Designing a minibinder against a CR-type domain

A tyrosine on a loop of the target sits amid the binding site, touched by side chains from two helices of a 93-residue minibinder. The target is a CR-type domain-containing protein from Methanosarcinales, and the sequence used may be just one domain of it.

Target: MGSISIVILEELGNQKYILKCAVCGGSGEMSRDHDGHSPYVICSVCYGRGKVLVEVSGSLPFVTCAVCNGSGEMSRDHDGHSPYVICSACLGVGAQPITGGMELIR

Starting binder: DEEVYREYVEQIEVFFERFERFLRRSRERGRLDEDNARLYKRLLIEILSRFNRFLRRSGYSKRFDLNAVRREGFRSEEDARRMRRRFRRLLRQ

This is the structural model for those sequences.
Amino acid sequence: MGSISIVILEELGNQKYILKCAVCGGSGEMSRDHDGHSPYVICSVCYGRGKVLVEVSGSLPFVTCAVCNGSGEMSRDHDGHSPYVICSACLGVGAQPITGGMELIR
Amino acid sequence: DEEVYREYVEQIEVFFERFERFLRRSRERGRLDEDNARLYKRLLIEILSRFNRFLRRSGYSKRFDLNAVRREGFRSEEDARRMRRRFRRLLRQ
Repeated sequence: MGSISIVILEELGNQKYILKCAVCGGSGEMSRDHDGHSPYVICSVCYGRGKVLVEVSGSLPFVTCAVCNGSGEMSRDHDGHSPYVICSACLGVGAQPITGGMELIR
Repeated sequence: DEEVYREYVEQIEVFFERFERFLRRSRERGRLDEDNARLYKRLLIEILSRFNRFLRRSGYSKRFDLNAVRREGFRSEEDARRMRRRFRRLLRQ
């Protein structure tokens, strides 16, 4: 619940926004496989910045991505034991504009 | 496009800082996590490749030489710093 918050860090104008990276939670690092026993590695969504740039073509506000429920990631297999993959609907952002689309600039 | 250019530059600079830190800490500990080192290198190639594509779409003629990254072993902080200097030289072109 609290870990899925949408955080707009900057509004750059021209429909561009900088959001906190949902996959790493803003830290720029993540566990290699979510079990907490693996070494932390640099986040491949934000490349260590902890934030991502999006360009919105739709309308605000941002809402939680319904596909990943705000996490930015999905399991690759049916039993949930394998490494996770980046959500293909939001590309790791964890959010979408309420209507229309957006592009992740990276 | 100017905002996007600046965001790419900041993203790449932050990435170099993280990569340099990883290599420095590896040296201090006396061991290198080879899987993590390969990940950093792969991601560096990816981010610079995306930057080259952005530069092309934006009409710039300059490109970062990705083969320099592929040939580099990245065994020490100095290796990453040398690559970072190459990146900064590109920015000044």

That tyrosine is the target's Tyr47, and the site around it mixes hydrophobic residues (Val41, Ile42, Leu53) with charged ones (Glu29, Arg49, Lys51, Arg106). All structures and outcomes here are computed predictions, and none has been tested experimentally. Each round edits the best binder so far, called the reference.

Round 1 makes R18V in helix 1. The binder's Arg18 forms a salt bridge with target Glu29, hydrogen bonds to the backbone of Ser27 and Gly48, and lies against Ile42. Computed binding goes down sharply, and the variant cannot be placed reliably on the target. Valine presumably lacks the reach, charge and hydrogen bond donors that this position uses.

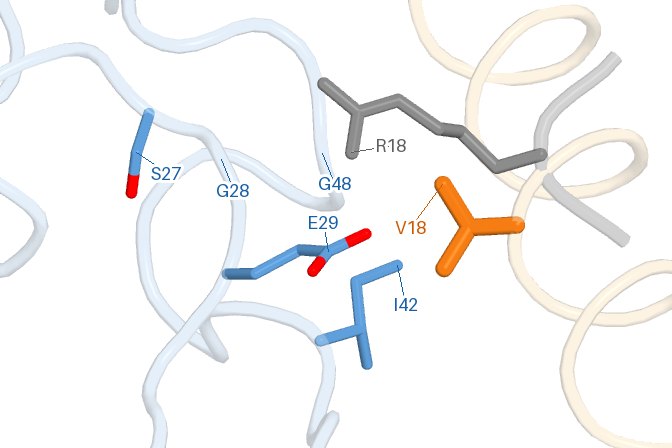
R18V near target Ser27, Glu29, Ile42 and Gly48, with the old side chain gray, the new one orange and target residues blue. Each close-up shows one of several predicted models, with close polar atoms joined by dashes; the description keeps to bonds found in a majority of the models.

Round 2 tries E46Y in helix 2, where the binder's Glu46 hydrogen bonds to target Tyr47. The variant comes out far behind in the prediction, with no dependable binding mode. A bulky ring may be a poor substitute for the carboxylate beside that tyrosine.

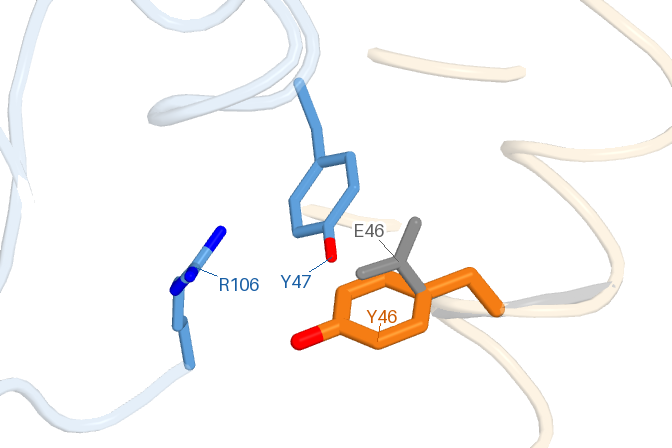
E46Y, laid onto the reference pose, beside target Tyr47 and Arg106.

Round 3 combines V4M/E7K/I47L. The binder's Val4 touches target Lys16, its Glu7 pairs with Arg49 and touches Leu53, and its Ile47 rests against Tyr47. Predicted affinity falls steeply, leaving the complex uncertain. Lysine could repel Arg49, but the three edits cannot be judged separately.

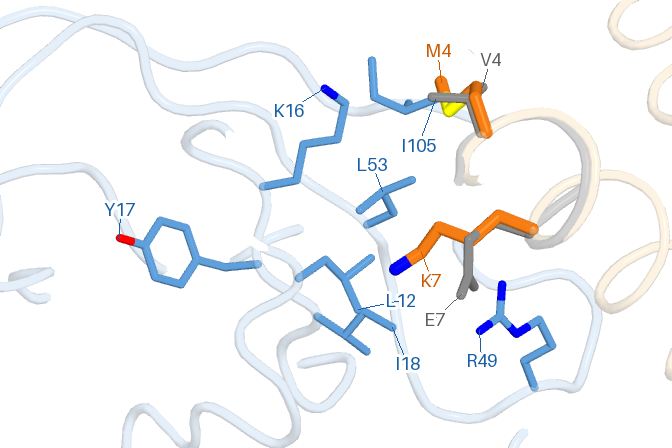
E7K and V4M, overlaid on the reference pose, near target Lys16, Arg49 and Leu53.

Round 4 makes Q11A/V14L/L39G. The binder's Gln11 contacts target Tyr47 and Arg49, its Val14 contacts Arg49, and its Leu39 contacts Val41. The set is predicted to be strongly deleterious, and no clear arrangement emerges. Alanine and glycine remove contact surface, and glycine may also loosen helix 2.

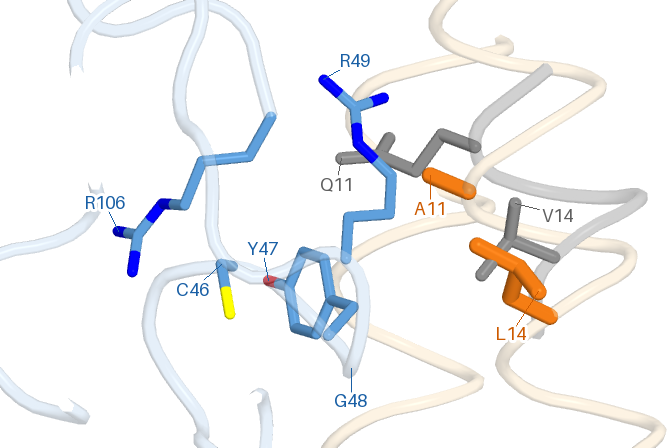
Q11A and V14L with target Tyr47, Gly48 and Arg49.

Round 5 tests N36A in helix 2, where the binder's Asn36 only grazes target Tyr40 and Val41. Computed binding goes down. Alanine brushes target Arg32 and Val41, and elsewhere the binder's Glu46 loses its hydrogen bond to Tyr47. The interface may have shifted, though the local contacts do not explain why.

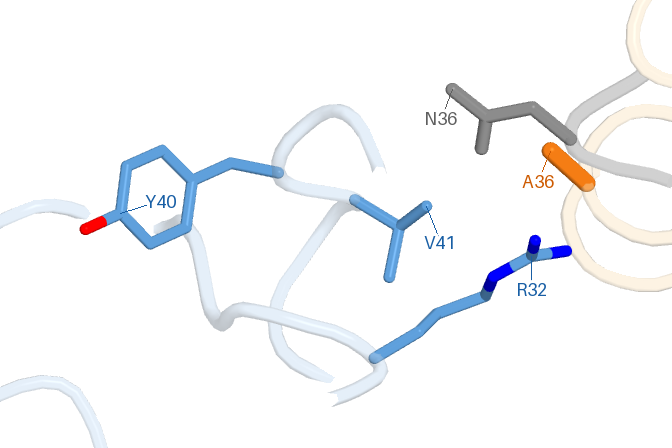
N36A beside target Arg32, Tyr40 and Val41.

Round 6 brings E7Y/V14E/I47F, replacing binder residues that meet target Arg49 and Leu53 (Glu7), Arg49 (Val14) and Tyr47 (Ile47). Predicted affinity falls a long way, and the binder's placement becomes doubtful. A lost salt bridge or crowding at Tyr47 could contribute.

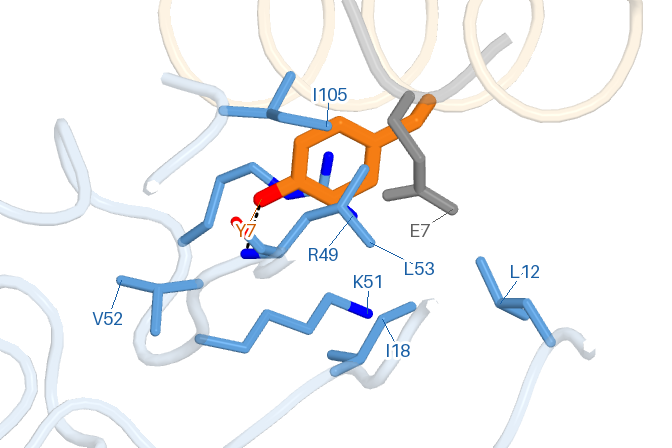
E7Y among target Ile18, Arg49, Lys51 and Leu53.

Round 7 makes N36W, at the binder asparagine that skims target Tyr40 and Val41. This edit is predicted to be highly deleterious. There is no trustworthy complex to inspect, but tryptophan may be too large for the space.

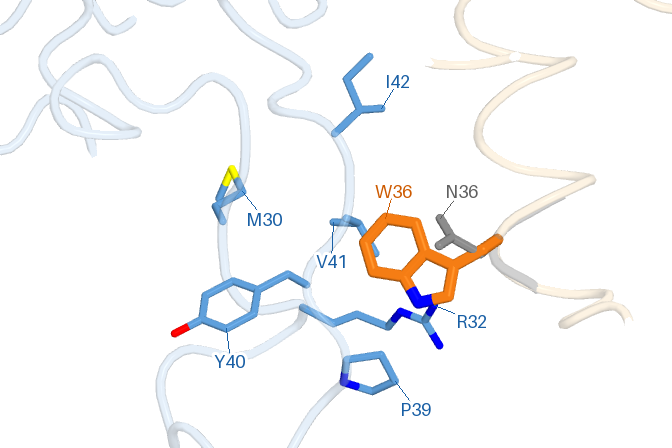
N36W, laid onto the reference pose, near target Arg32, Pro39, Tyr40 and Val41.

Round 8 tries E3F/R18I. The binder's Glu3 scarcely reaches target Leu12, while its Arg18 bonds to Glu29 and the nearby loop backbone. The pair comes out far behind in the prediction, without a settled position on the target. Given round 1, losing the arginine is the likelier cause.

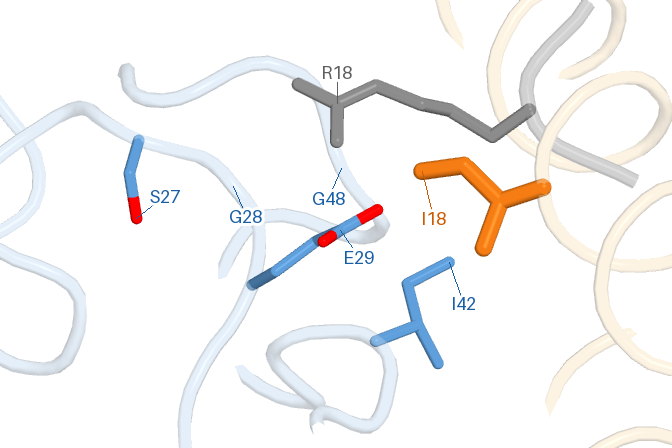
R18I with target Ser27, Glu29, Ile42 and Gly48.

Round 9 tests I47W in helix 2, where the binder's isoleucine leans on target Tyr47. Computed binding goes down heavily, and the new contacts cannot be read with confidence. The large indole probably crowds a tyrosine that already has several binder neighbours.

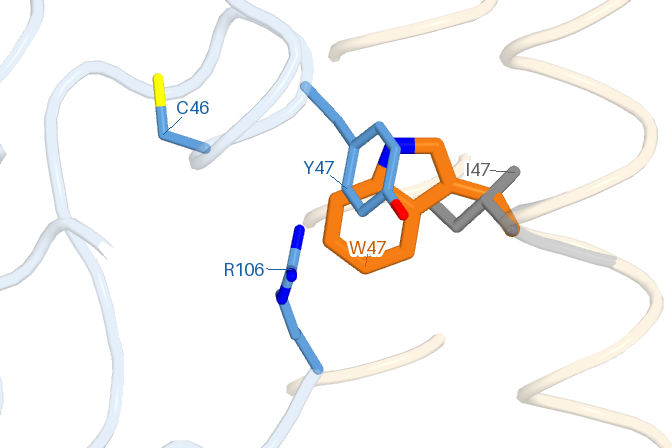
I47W, overlaid on the reference pose, beside target Cys46, Tyr47 and Arg106.

Round 10 makes N36V, again changing the binder's light contact with target Tyr40 and Val41. Predicted affinity falls sharply, with no reliable placement. Small, medium and large nonpolar replacements have now all lost, which suggests that asparagine's polar amide matters more than its sparse contacts imply.

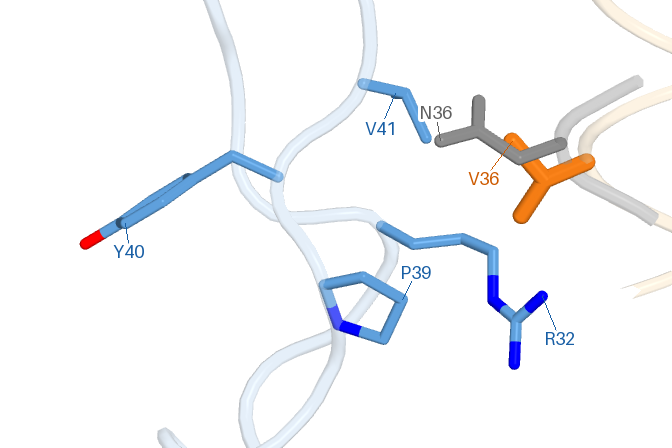
N36V near target Arg32, Pro39, Tyr40 and Val41.

Round 11 introduces E7P/Q11N in helix 1. The binder's Glu7 pairs with target Arg49, and its Gln11 touches Tyr47 and Arg49. Together they are predicted to be severely deleterious, and the complex is poorly defined. Proline may distort the helix as well as removing the charge, and asparagine has less reach than glutamine.

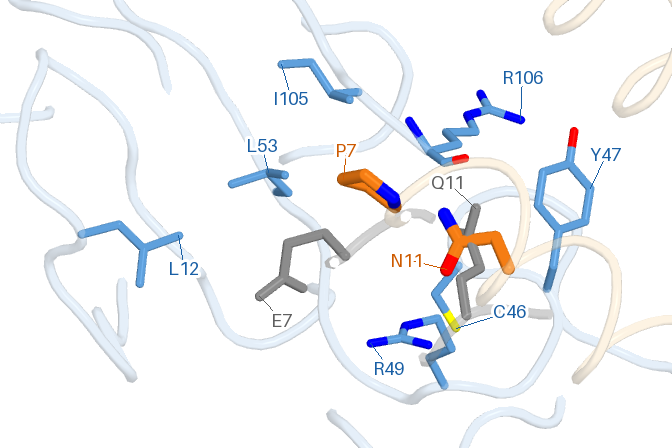
Q11N and E7P with target Tyr47, Arg49 and Leu53.

Round 12 tries R50Q in helix 2, where the binder's Arg50 lies against target Arg106. The variant comes out ahead in the prediction. Gln50 keeps the Arg106 contact and adds a hydrogen bond to target Tyr47. That bond and relief from two adjacent positive charges are both plausible reasons. R50Q is carried forward in the new reference.

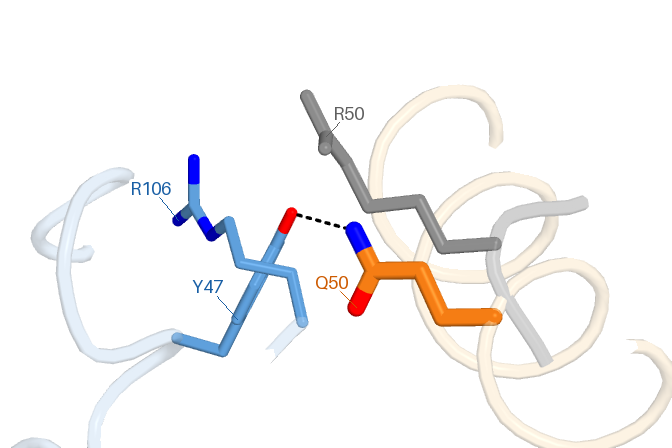
R50Q beside target Tyr47 and Arg106.

Round 13 makes E7D/Y8E. The binder's Glu7 holds target Arg49 through a salt bridge and a backbone hydrogen bond. Its Tyr8 lies against target Ile105 and Arg106 and hydrogen bonds to the latter's backbone. Computed binding goes down steeply, and no convincing complex forms. Acidic residues seem insufficient on this basic surface when reach and packing are reduced.

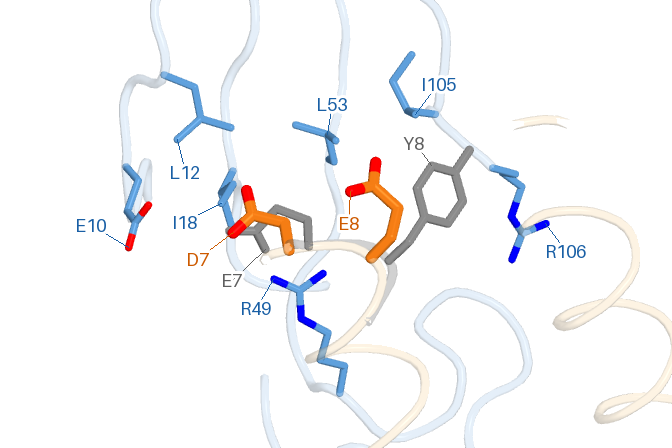
E7D and Y8E, laid onto the reference pose, near target Arg49, Leu53, Ile105 and Arg106.

Round 14 tests E10R in helix 1, where the binder's Glu10 forms salt bridges with target Arg49 and Lys51. Predicted affinity falls greatly, and the docking is uncertain. Reversing the charge likely turns attraction into repulsion.

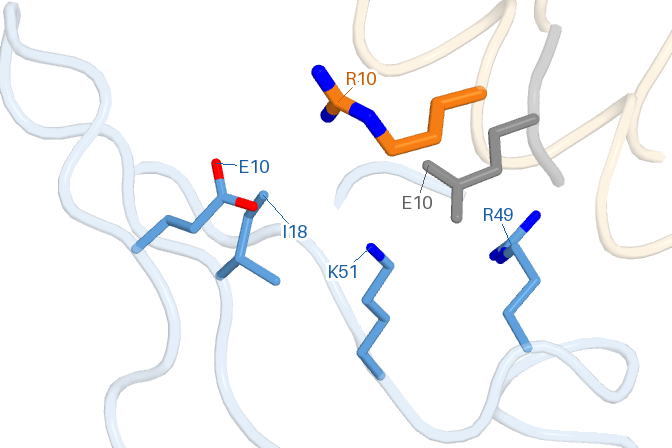
E10R with target Ile18, Arg49 and Lys51.

Round 15 makes R18Q, at the binder arginine linked to target Ser27, Glu29 and Gly48. It comes out far behind in the prediction, with no well-defined binding mode. Polarity alone appears inadequate: glutamine can donate hydrogen bonds, but it is shorter and uncharged.

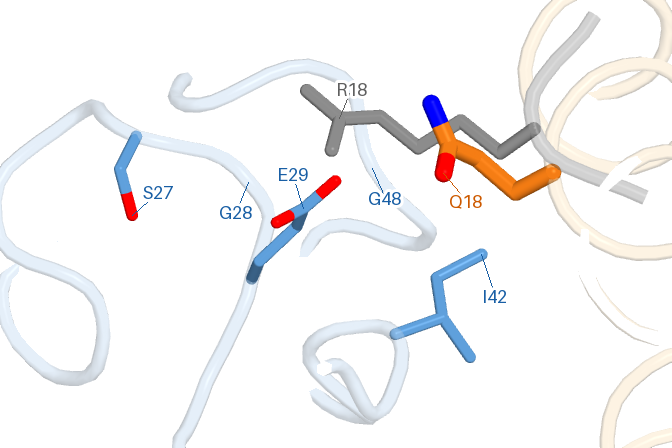
R18Q near target Ser27, Glu29, Ile42 and Gly48.

Round 16 combines E7W/D35E/L39V. The binder's Glu7 contacts target Arg49 and Leu53 and sits near the binder's own Glu10. Its Asp35 has no steady partner, and its Leu39 now only brushes target Val41 and Ile42. Computed binding goes up, and all three edits join the reference.

Trp7 spreads across target Ile18, Arg49, Lys51, Val52 and Leu53, keeping the backbone hydrogen bond to Arg49. In helix 2, Glu35 forms a salt bridge with target Arg32, and Val39 nestles against Arg32 and Val41. The binder's Asn36 gains a hydrogen bond to Arg32, and both it and binder Tyr40 settle against Val41, although binder Glu10 loses its bridge to Lys51. Broader packing and the new grip on Arg32 probably outweigh the lost salt bridges, but no single edit can take the credit.

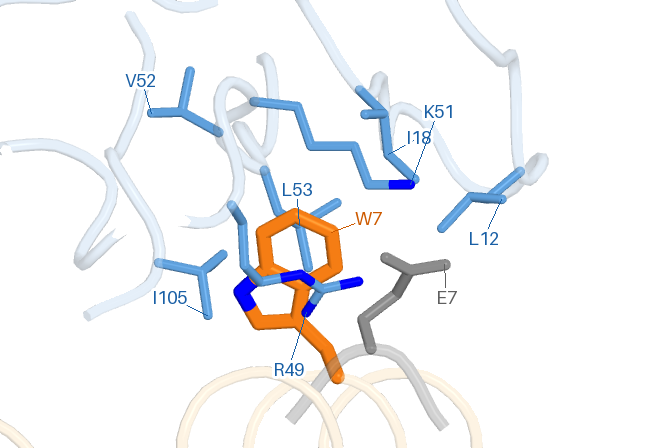
E7W among target Ile18, Arg49, Lys51, Val52 and Leu53.

Round 17 tries F15L/R18E/I47L. The binder's Phe15 touches target Ile42 and Tyr47, its Arg18 pairs with Glu29, and its Ile47 meets Tyr47. The combination is predicted to be strongly deleterious and cannot be positioned with confidence. Glutamate facing Glu29 is a likely culprit, though altered packing around Tyr47 may contribute.

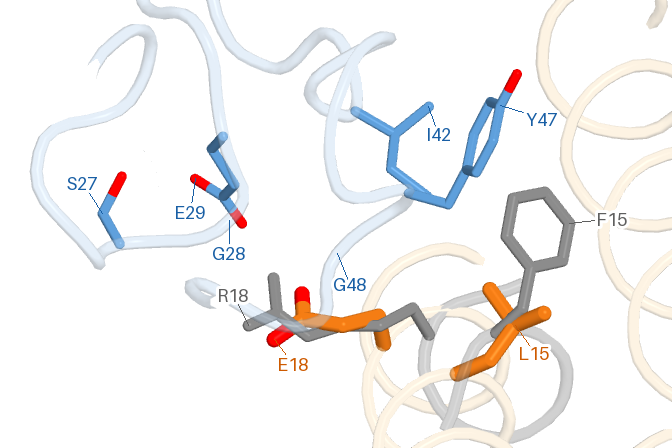
R18E and F15L with target Glu29, Ile42, Tyr47 and Gly48.

Round 18 makes I47Y, at the binder isoleucine beside target Tyr47. Predicted affinity falls. The new ring still contacts the target tyrosine, and binder Val4 gains a contact with target Ile105, but binder Tyr8 loses its hydrogen bond to the Arg106 backbone. As with tryptophan here, extra bulk may disturb the fit.

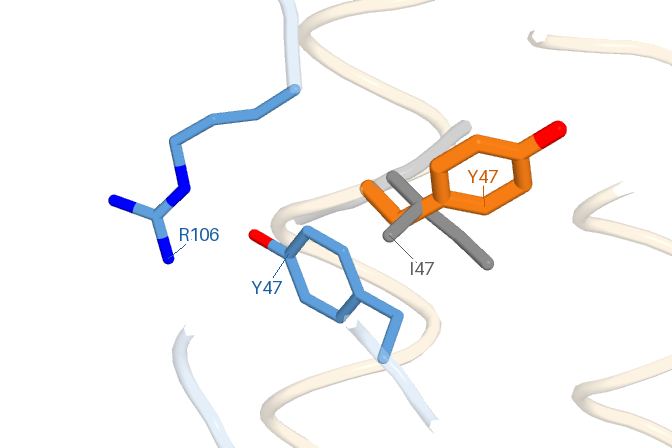
The binder's I47Y beside target Tyr47 and Arg106.

Round 19 tests Y8L/Q50D. The binder's Tyr8 contacts target Ile105 and Arg106, bonding to the latter's backbone, while its Gln50 touches Arg106 and hydrogen bonds to Tyr47. The pair is predicted to be beneficial and is kept. Leu8 and Asp50 both rest against Arg106, and both hydrogen bonds are gone. A negative charge near Arg106 may help, but no salt bridge appears, so the contacts leave the gain unexplained.

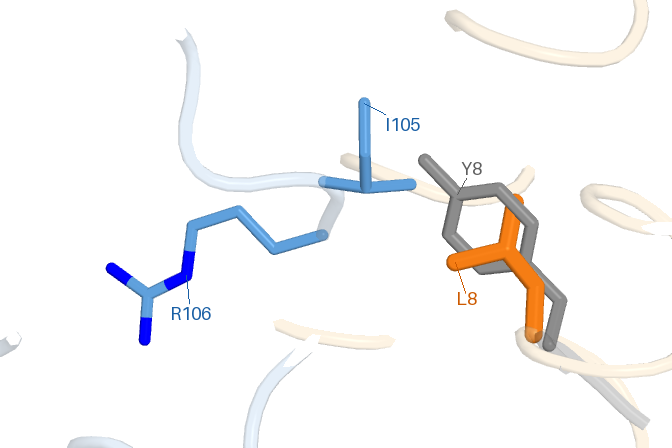
Y8L near target Ile105 and Arg106.

The best design overall is this one, carrying E7W/Y8L/D35E/L39V/R50D. It comes out far ahead of the start in the prediction, and its interface is modelled with confidence.

Final binder: DEEVYRWLVEQIEVFFERFERFLRRSRERGRLDEENARVYKRLLIEILSDFNRFLRRSGYSKRFDLNAVRREGFRSEEDARRMRRRFRRLLRQ

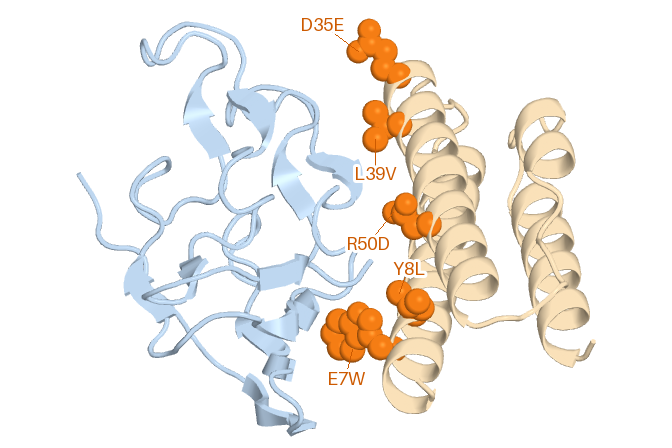
The whole final complex, with the target pale blue, the binder pale orange and side chains that differ from the start as orange spheres.

The predictions favor a binder that surrounds target Tyr47 with Gln11, Phe15, Leu43 and Ile47, and that reaches target Glu29 and the Ser27 and Gly48 backbone with an arginine at position 18. On helix 1 they also favor glutamate at 10, facing target Arg49. Tryptophan at 7, lying over the target's Lys51 to Leu53 strand, is favored as part of a set with glutamate at 35 and valine at 39, which join binder Asn36 around target Arg32 and Val41. Beside target Arg106, they prefer glutamine to arginine at 50, and aspartate at 50 with leucine at 8 more still.

The predictions argue against replacing the binder's Arg18, making position 36 nonpolar, putting aromatic rings at 46 or 47, or placing positive charge at 10 or 50, where the target presents arginines of its own.